# Fitting a minibinder to a Clostridium YopX domain protein

The starting design is a 90-residue helical minibinder, modelled against strands and loops of a YopX protein domain-containing protein from Clostridium. Both the structures and the effects on binding described here come from computation, with nothing measured.

Target sequence: MKSNIFAIYKGKEYPAGISADGRFVLRSDDENDMNYGFTNNTGINRTVKCFKYVLKSELDEVYRKNTKAEYCGYEFGVVDEFENMLLIYAMSGDYRIWLQLGMECVDKGIYQKWVEKKDVIVKVDKEVL

Starting binder: MLENLSDEELKELFKRLIDRLYDKEVDAQEIEEVFSFMSPKARIEVLAELGIEVKKNPKRRSARFLFLYLKNNYINDYIDDFIEEFEKRQ

Modelled complex:
């Protein structure tokens, strides 16, 4: 599972999350960061080498990356990714168009399709937090 | 109406609507509305439970979509709290 929050800490970008106490948690696969106050990650299900809790005031910037995909002239959300593929979806609009694009219905009013990344224009909206 | 329900009432309603989603009696957007009235803590708890169910029944595409959609739009800010809750339930 991946966060869509990122932070610039001392000039370096880290994937981040918000903790219940209002701090941010930075994640790193760079073992050298443990020399600079990051804690070794010994958790079974963690996917990163180390982490560090910081206050927002210690961050140069913190933002959320919101991803959309333009496919065949229409904008879609993205709910999954695998290799060179994105799972795009629509929850509104003309279902006849979605069917003509080869999308499949997965629920009432919800259509999705696995598409190659080369066939979409990825738009990432940066929301400064 | 929904704004008057407690987190406990909203969580119970969410669980019942998930059962009706499997029977195609409600759609994912109706369930999202209930979810959107919950506190962040309640959202984390019910979504962790749904995640366990989706993991056990991956062929339920509507529930899998709903899980991914709600996680991406409501939970990713609190991803560490979510992971902790999910791990407790396994």
């Amino acid at each position: 599972m991946k966060s869509n929050i990122f932070a610039i800490y001392k000039g370096k970008e880290y994937p981040a999350g918000i903790s219940a106490d209002g701090r941010f948690v930075l994640r790193s696969d760079d073992e050298n960061d443990m020399n600079y106050g990051f804690t070794n990650n010994t958790g079974i299900n963690r996917t990163v080498k180390c982490f560090k809790y910081v206050l927002k005031s210690e961050l140069d910037e913190v933002y959320r990356k919101n991803t959309k995909a333009e496919y065949c002239g229409y904008e879609f959300g993205v709910v999954d990714e695998f290799e060179n593929m994105l799972l795009i979806y629509a929850m509104s609009g003309d279902y006849r168009i979605w069917l003509q694009l080869g999308m499949e219905c997965v629920d009432k009013g919800i259509y999705q399709k696995w598409v190659e990344k080369k066939d979409v224009i990825v738009k990432v909206d940066k929301e400064v937090l | 109406m929904l704004e008057n329900l407690s987190d406990e009432e909203l969580k119970e309603l969410f669980k019942r609507l998930i059962d009706r989603l499997y029977d195609k009696e409600v759609d994912a957007q109706e369930i999202e509305e209930v979810f959107s009235f919950m506190s962040p803590k309640a959202r984390i708890e019910v979504l962790a439970e749904l995640g366990i169910e989706v993991k056990k029944n991956p062929k339920r595409r509507s529930a899998r979509f709903l899980f991914l959609y709600l996680k991406n739009n409501y939970i990713n800010d609190y991803i560490d709290d979510f992971i902790e809750e999910f791990e407790k339930r396994q």

The binder's helix 4 lies across the target's Val79, Tyr89, Val106 and Ile110, with salt bridges to Asp80 and Glu104. Helix 2 meets the target around Met91 and Asp107, while helix 5 and the loop before it reach the target's N-terminal region.

Each variant is compared with its parent, the best design so far. Mutated residues always belong to the binder.

## Helix 4 and its neighbours

Q: What happens when Phe65 changes to Ile?

A: Phe65 rests against the target's Val79, Tyr89, Val106 and Ile110. The variant is predicted to bind worse, and the model cannot place it confidently. Ile is still hydrophobic, but probably too short to cover a patch that a broad ring spans.

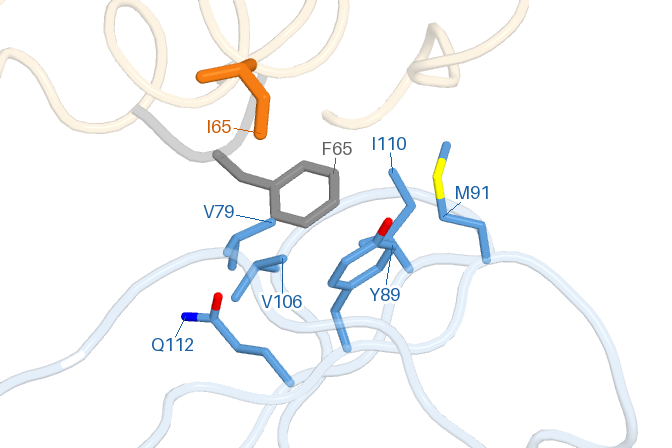
Phe65 to Ile overlaid on the parent's pose near target Val79, Tyr89, Val106 and Ile110, with the old side chain gray, the new one orange and target residues blue. These views use one predicted model apiece and draw its polar contacts as dashes; only those that persist from model to model count as bonds in the text.

Q: How does Lys71 to Val fare?

A: Lys71 lies against the target's Met1. Val makes a poorer predicted binder, with an uncertain pose. A short, branched side chain may lack the reach of lysine, and it is also less comfortable in a helix.

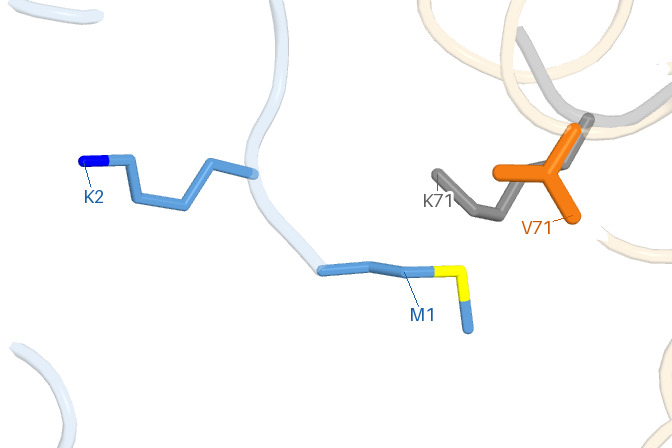
Lys71 to Val beside target Met1 and Lys2.

Q: What about Gln29 to Ile together with Phe82 to Trp?

A: Gln29 touches the target's Met91 and hydrogen-bonds to its backbone, while Phe82 contacts Met1. The pair is predicted to impair binding severely, and no reliable pose emerges. Ile cannot make that side-chain hydrogen bond and Trp needs more room, but either could be responsible.

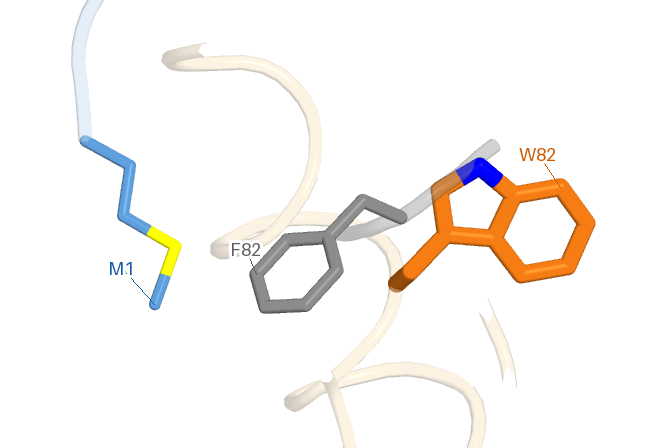
Phe82 to Trp overlaid on the parent's pose, with target Met1.

Q: What does Tyr69 to Leu do?

A: Tyr69 sits against the target's Tyr89 and Met91. This variant is far inferior by the score, and its placement is uncertain. Aromatic rings pair well with other rings and with methionine, which Leu probably cannot imitate.

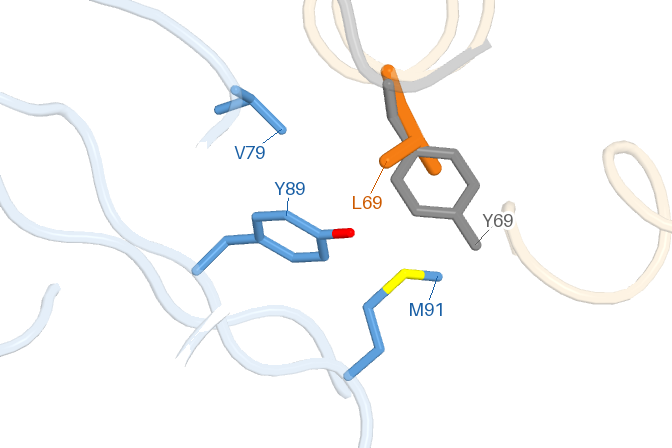
Tyr69 to Leu near target Val79, Tyr89 and Met91.

## Around target Asp107 and Met91

Q: What follows from Ala28 to Ile plus Ser62 to Lys?

A: Ala28 makes a backbone hydrogen bond to the target's Asp107, and Ser62 only grazes Val106 and Asp107. Together the mutations are predicted to improve binding greatly, and the variant becomes the parent.

Ile28 keeps the hydrogen bond and adds packing against the target's Asp107 and Ile110. Lys62 lies along Val106 and forms a salt bridge with Asp107. Both plausibly fill unused space with suitable chemistry, though their shares cannot be separated. The binder's Asp27 now also sits close to Asp107, a like charge.

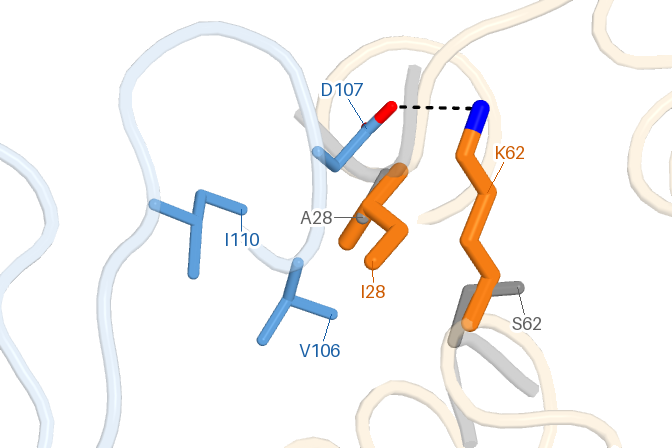
Ala28 to Ile and Ser62 to Lys, with target Val106, Asp107 and Ile110.

Q: Does Gln29 to Lys make a difference?

A: In this parent, Gln29 simply leans on the target's Met91. Predicted binding is about the same, so Gln stays. Lys29 keeps the contact and hydrogen-bonds to the Met91 backbone, suggesting that one flexible, polar side chain can stand in for another here.

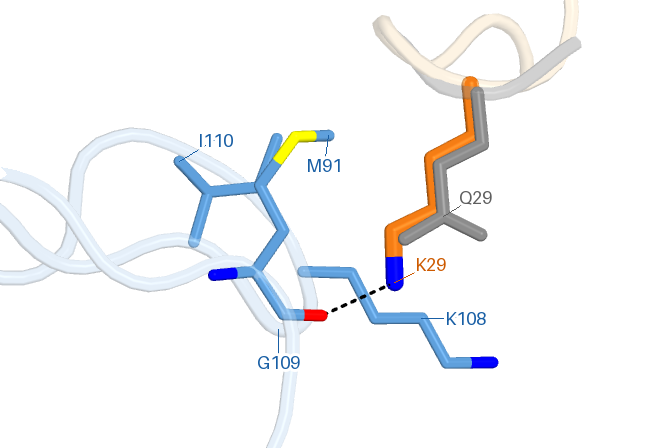
Gln29 to Lys near target Met91, Lys108 and Ile110.

## The loop at target Ile18

Q: What is the effect of Asp77 to Leu?

A: Asp77 touches the target's Ile5, pairs backbone to backbone with Ile18, and forms a salt bridge with the target's Arg64. Leu is predicted to bind better and is carried forward.

The salt bridge goes, but the backbone bond remains and Leu77 nestles against both isoleucines. Nearby, the binder's Lys71 and Asn76 gain hydrogen bonds to the target's Lys2 and Ser3, while a few contacts elsewhere disappear. The site probably suits a hydrocarbon better than a charge, which is costly to strip of water.

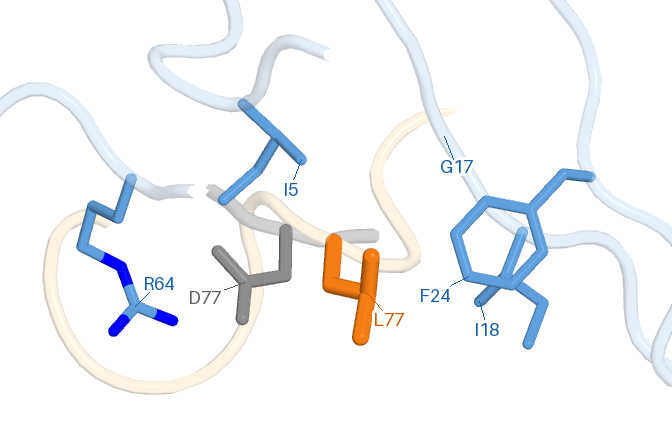
Asp77 to Leu among target Ile5, Ile18, Phe24 and Arg64.

## The helix 2 edge

Q: How does Gln29 to Trp compare?

A: Gln29 still rests on the target's Met91. The Trp variant is a much poorer predicted binder. It touches Met91 too, but the binder's Lys71 loses contact with Met1. Since Lys was tolerated here, the rigid bulk of Trp may be shifting the fit.

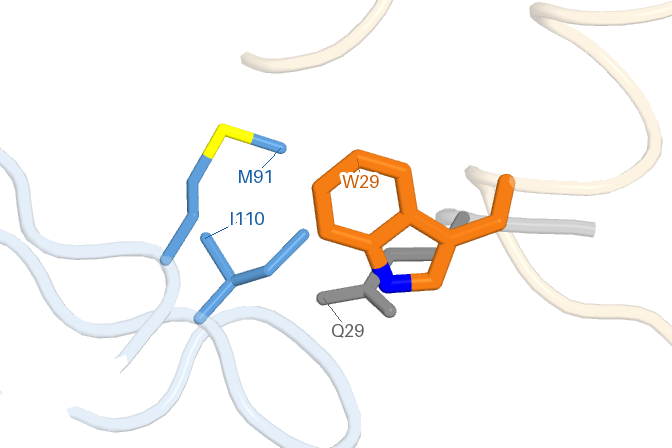
Gln29 to Trp beside target Met91 and Ile110.

Q: And Asp27 to Thr?

A: Asp27 holds its negative charge near the target's Asp107. Thr is superior by the score, and this variant takes over as the parent. Thr27 only brushes Asp107 and Lys108, so the gain likely comes from relieving repulsion.

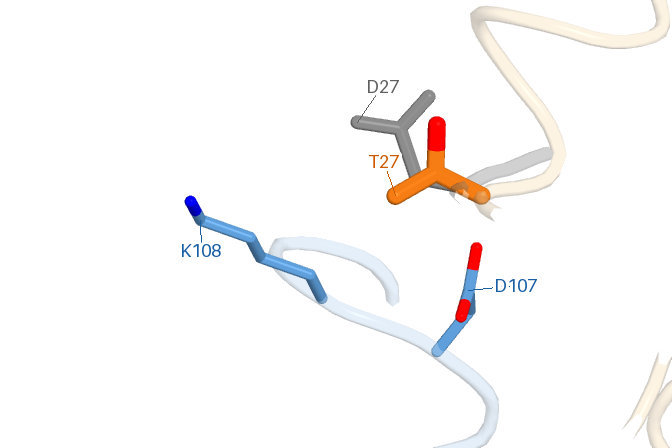
Asp27 to Thr near target Asp107 and Lys108.

## Along helix 4 and into the loop

Q: What comes of Arg61 to Lys combined with Asn76 to Ser?

A: Arg61 forms a salt bridge with the target's Glu104. Asn76 fits against Ser3, Asn4 and Ile5, hydrogen-bonding to the first two. The variant is predicted to bind far worse. It adopts a different pose in which neither new residue keeps a steady contact. Ser may be too short to replace Asn, but this pair alone cannot assign the loss.

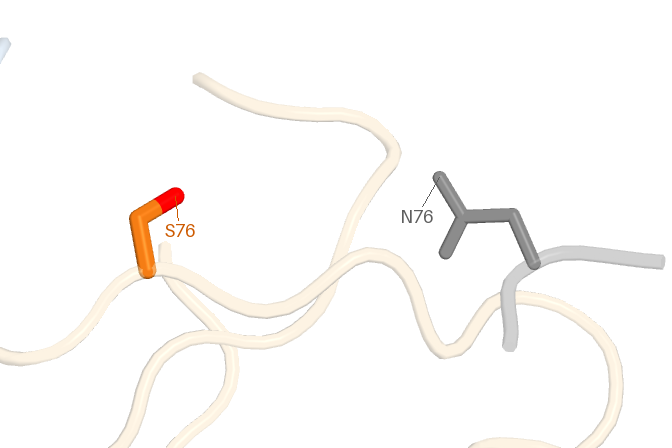
Asn76 to Ser with the two binder models superimposed and no target residue close enough to draw.

Q: What if Asn72 and Asn73 both change to Met?

A: Asn72 lightly touches the target's Asn4, Arg64, Val78 and Val79, and Asn73 just reaches the same arginine. By the score, the double mutation is far inferior, and it yields no trustworthy pose. Such light contacts do not explain the loss, though longer side chains might crowd the end of the helix.

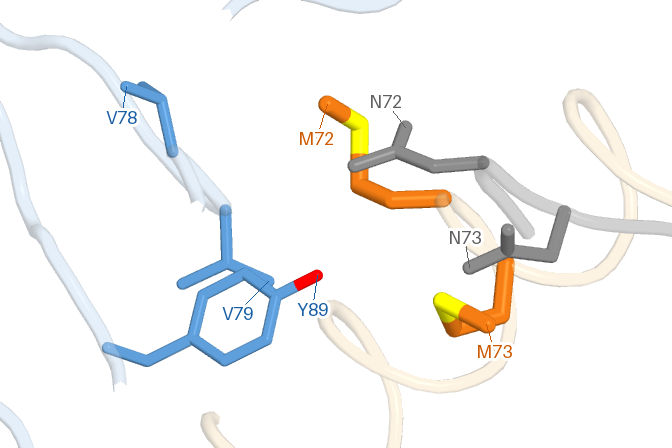
Asn72 to Met and Asn73 to Met overlaid on the parent's pose, with target Val78, Val79 and Tyr89.

Q: Where does Tyr69 to Val lead?

A: Tyr69 still covers the target's Tyr89 and Met91. Val is predicted to impair binding heavily. It hardly reaches either residue, and the binder's Asn76 loses packing against Ser3 and Ile5. As with Leu, a smaller aliphatic group seems unable to replace the ring.

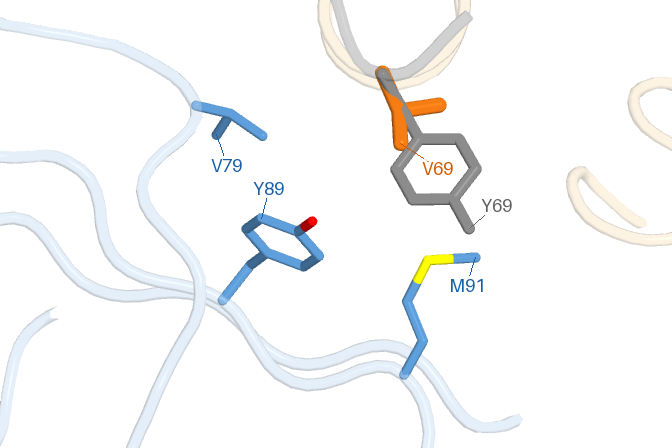
Tyr69 to Val near target Val79, Tyr89 and Met91.

Q: What does Arg61 to Lys do on its own?

A: Arg61 pairs with the target's Glu104. The score is essentially unchanged, and the parent keeps Arg. Lys61 preserves the salt bridge, so either positive side chain seems to serve. That points to Asn76 to Ser, alone or in combination, as the source of the earlier pair's loss.

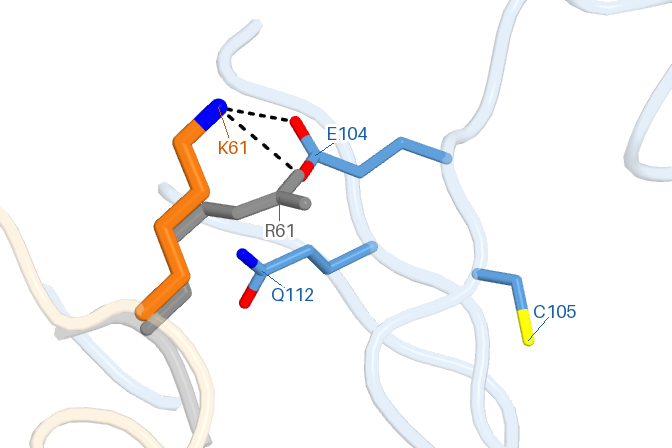
Arg61 to Lys beside target Glu104, Cys105 and Gln112.

## Helix 5 and the target's N-terminus

Q: How does the design respond to Phe86 to Arg?

A: Phe86 touches the target's Met1. Predicted binding stays level, and the mutation is not kept. Arg86 finds no lasting partner, but the binder's Phe67 picks up Met1. Asn76 loses its hydrogen bonds to the target while Ile75 gains one to the target's Arg64. These exchanges may roughly cancel.

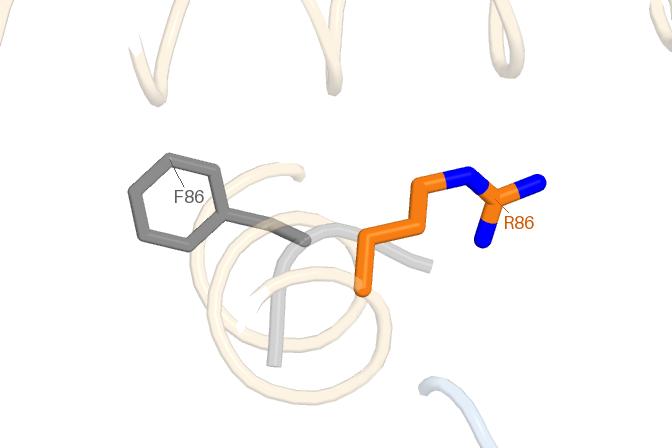
Phe86 to Arg with the two binder models superimposed and no target residue within drawing range.

Q: What happens with Glu84 to Ile?

A: Glu84 has no consistent contact with the target. The variant is predicted to bind much worse and cannot be docked with confidence. The contacts offer no explanation, although replacing a helix-friendly charged residue might disturb the binder itself.

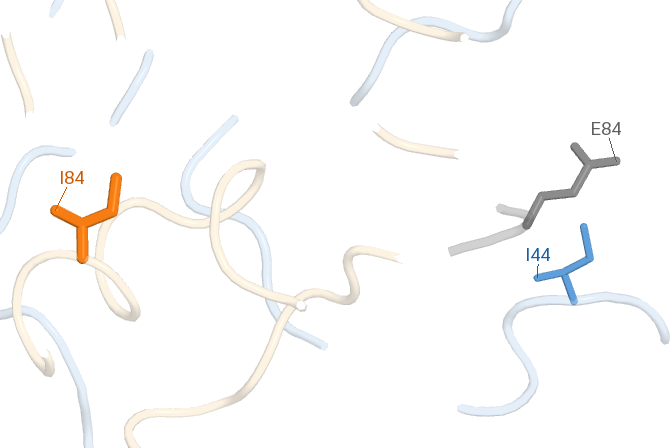
Glu84 to Ile overlaid on the parent's pose, with target Ile44.

Q: What about Leu77 to Asp along with Ile79 to Phe?

A: Leu77 sits against the target's Ile5 and Ile18, and Ile79 against Ser3. The result is a poorer predicted binder. Asp77 touches both isoleucines and regains the salt bridge to the target's Arg64, while Phe79 meets Met1 and Lys2. The binder's Lys71 and Asn76 each lose a hydrogen bond. This agrees with the earlier preference for Leu77, though Phe79 may contribute.

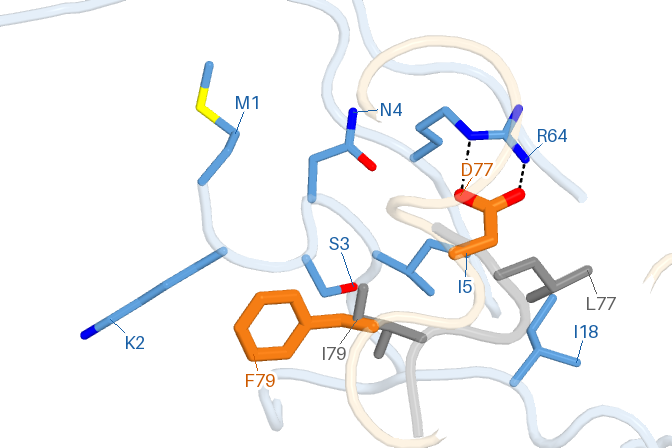
Leu77 to Asp and Ile79 to Phe, with target Met1, Lys2, Ser3, Ile5, Ile18 and Arg64.

## Around target Tyr89 and Ile110

Q: How does Tyr69 to Asn turn out?

A: Tyr69 lies on the target's Tyr89 and Met91. Asn is far inferior by the score. The binder settles in another pose, where Asn69 has no stable contact. Polar and hydrophobic replacements have now fared similarly, suggesting that the ring's size and shape are what count.

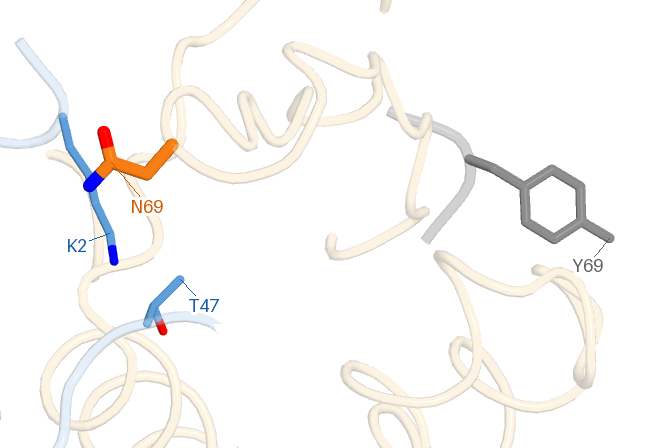
Tyr69 to Asn with the two binder models superimposed, near target Lys2 and Thr47.

Q: Does Ile28 to Val change anything?

A: Ile28 contacts the target's Asp107 and Ile110, with a backbone hydrogen bond to Asp107. The two designs are predicted to bind about equally, so Ile remains. Val28 keeps all these contacts, and the extra carbon of Ile seems dispensable.

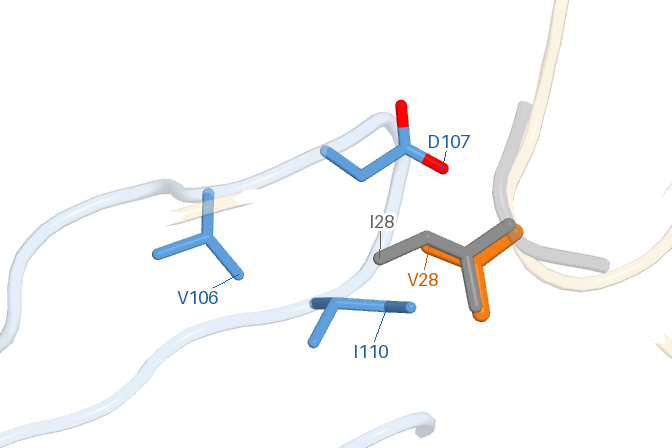
Ile28 to Val with target Val106, Asp107 and Ile110.

Q: What results from Ile28 to Gln with Asn73 to Phe?

A: Ile28 fits against the target's Asp107 and Ile110, while Asn73 skims the target's Arg64. These mutations are predicted to impair binding sharply. Gln28 retains the backbone bond and the Ile110 contact but no longer packs against Asp107. Phe73 only grazes Arg64 and Tyr89, and the binder's Lys71 loses its bond to Lys2. Polarity at 28 or bulk at 73 could account for the drop.

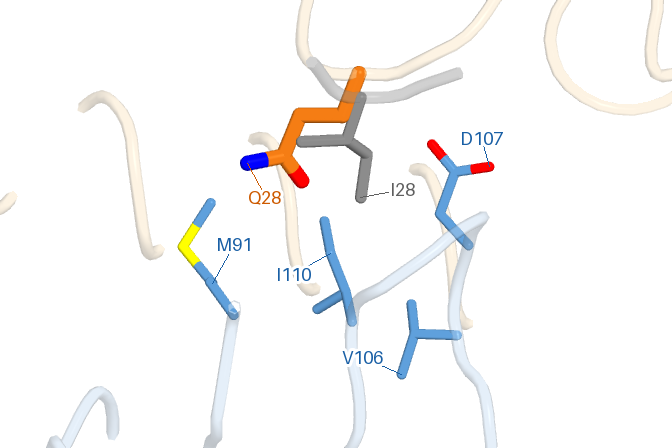
Ile28 to Gln near target Met91, Val106, Asp107 and Ile110.

## What this target wants

The best design carries Asp27 to Thr, Ala28 to Ile, Ser62 to Lys and Asp77 to Leu. It is predicted to bind far better than the starting design, with a confidently modelled interface.

Final binder: MLENLSDEELKELFKRLIDRLYDKEVTIQEIEEVFSFMSPKARIEVLAELGIEVKKNPKRRKARFLFLYLKNNYINLYIDDFIEEFEKRQ

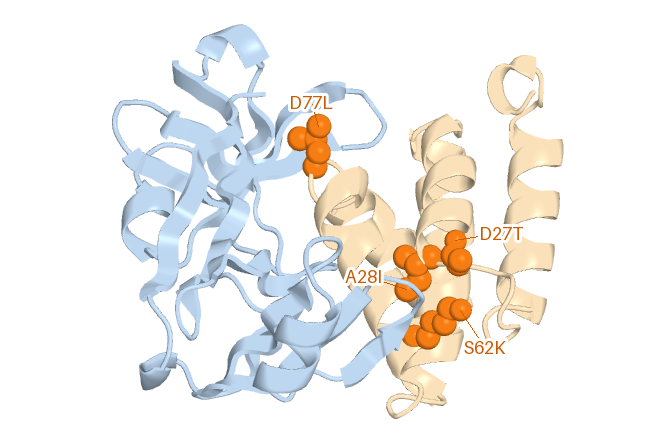
The final complex, with the target pale blue, the binder pale orange and side chains that differ from the start as orange spheres.

The predictions favor an aromatic centre on helix 4: Phe65 over the target's Val79, Tyr89, Val106 and Ile110, and Tyr69 against Tyr89 and Met91. On either side they favor aliphatic packing, with Ile or Val at binder position 28 against Ile110, and Leu at 77 against Ile5 and Ile18. Both positions also make backbone hydrogen bonds.

The target's acidic residues are best met with positive charge in these models. Arg or Lys at 61 pairs with Glu104, Lys62 with Asp107, and the binder's Arg64 with the target's Asp80. Position 27 does better with neutral Thr, and 29 accepts flexible Gln or Lys. Lys71, and probably Asn76, are worth keeping for the target's N-terminal region.

The predictions argue against shrinking the central rings, placing Asp at 27 or 77, or putting Trp at 29. They also advise caution with hydrophobic replacements at 72, 73 and 84, even though those positions have little or no contact with the target.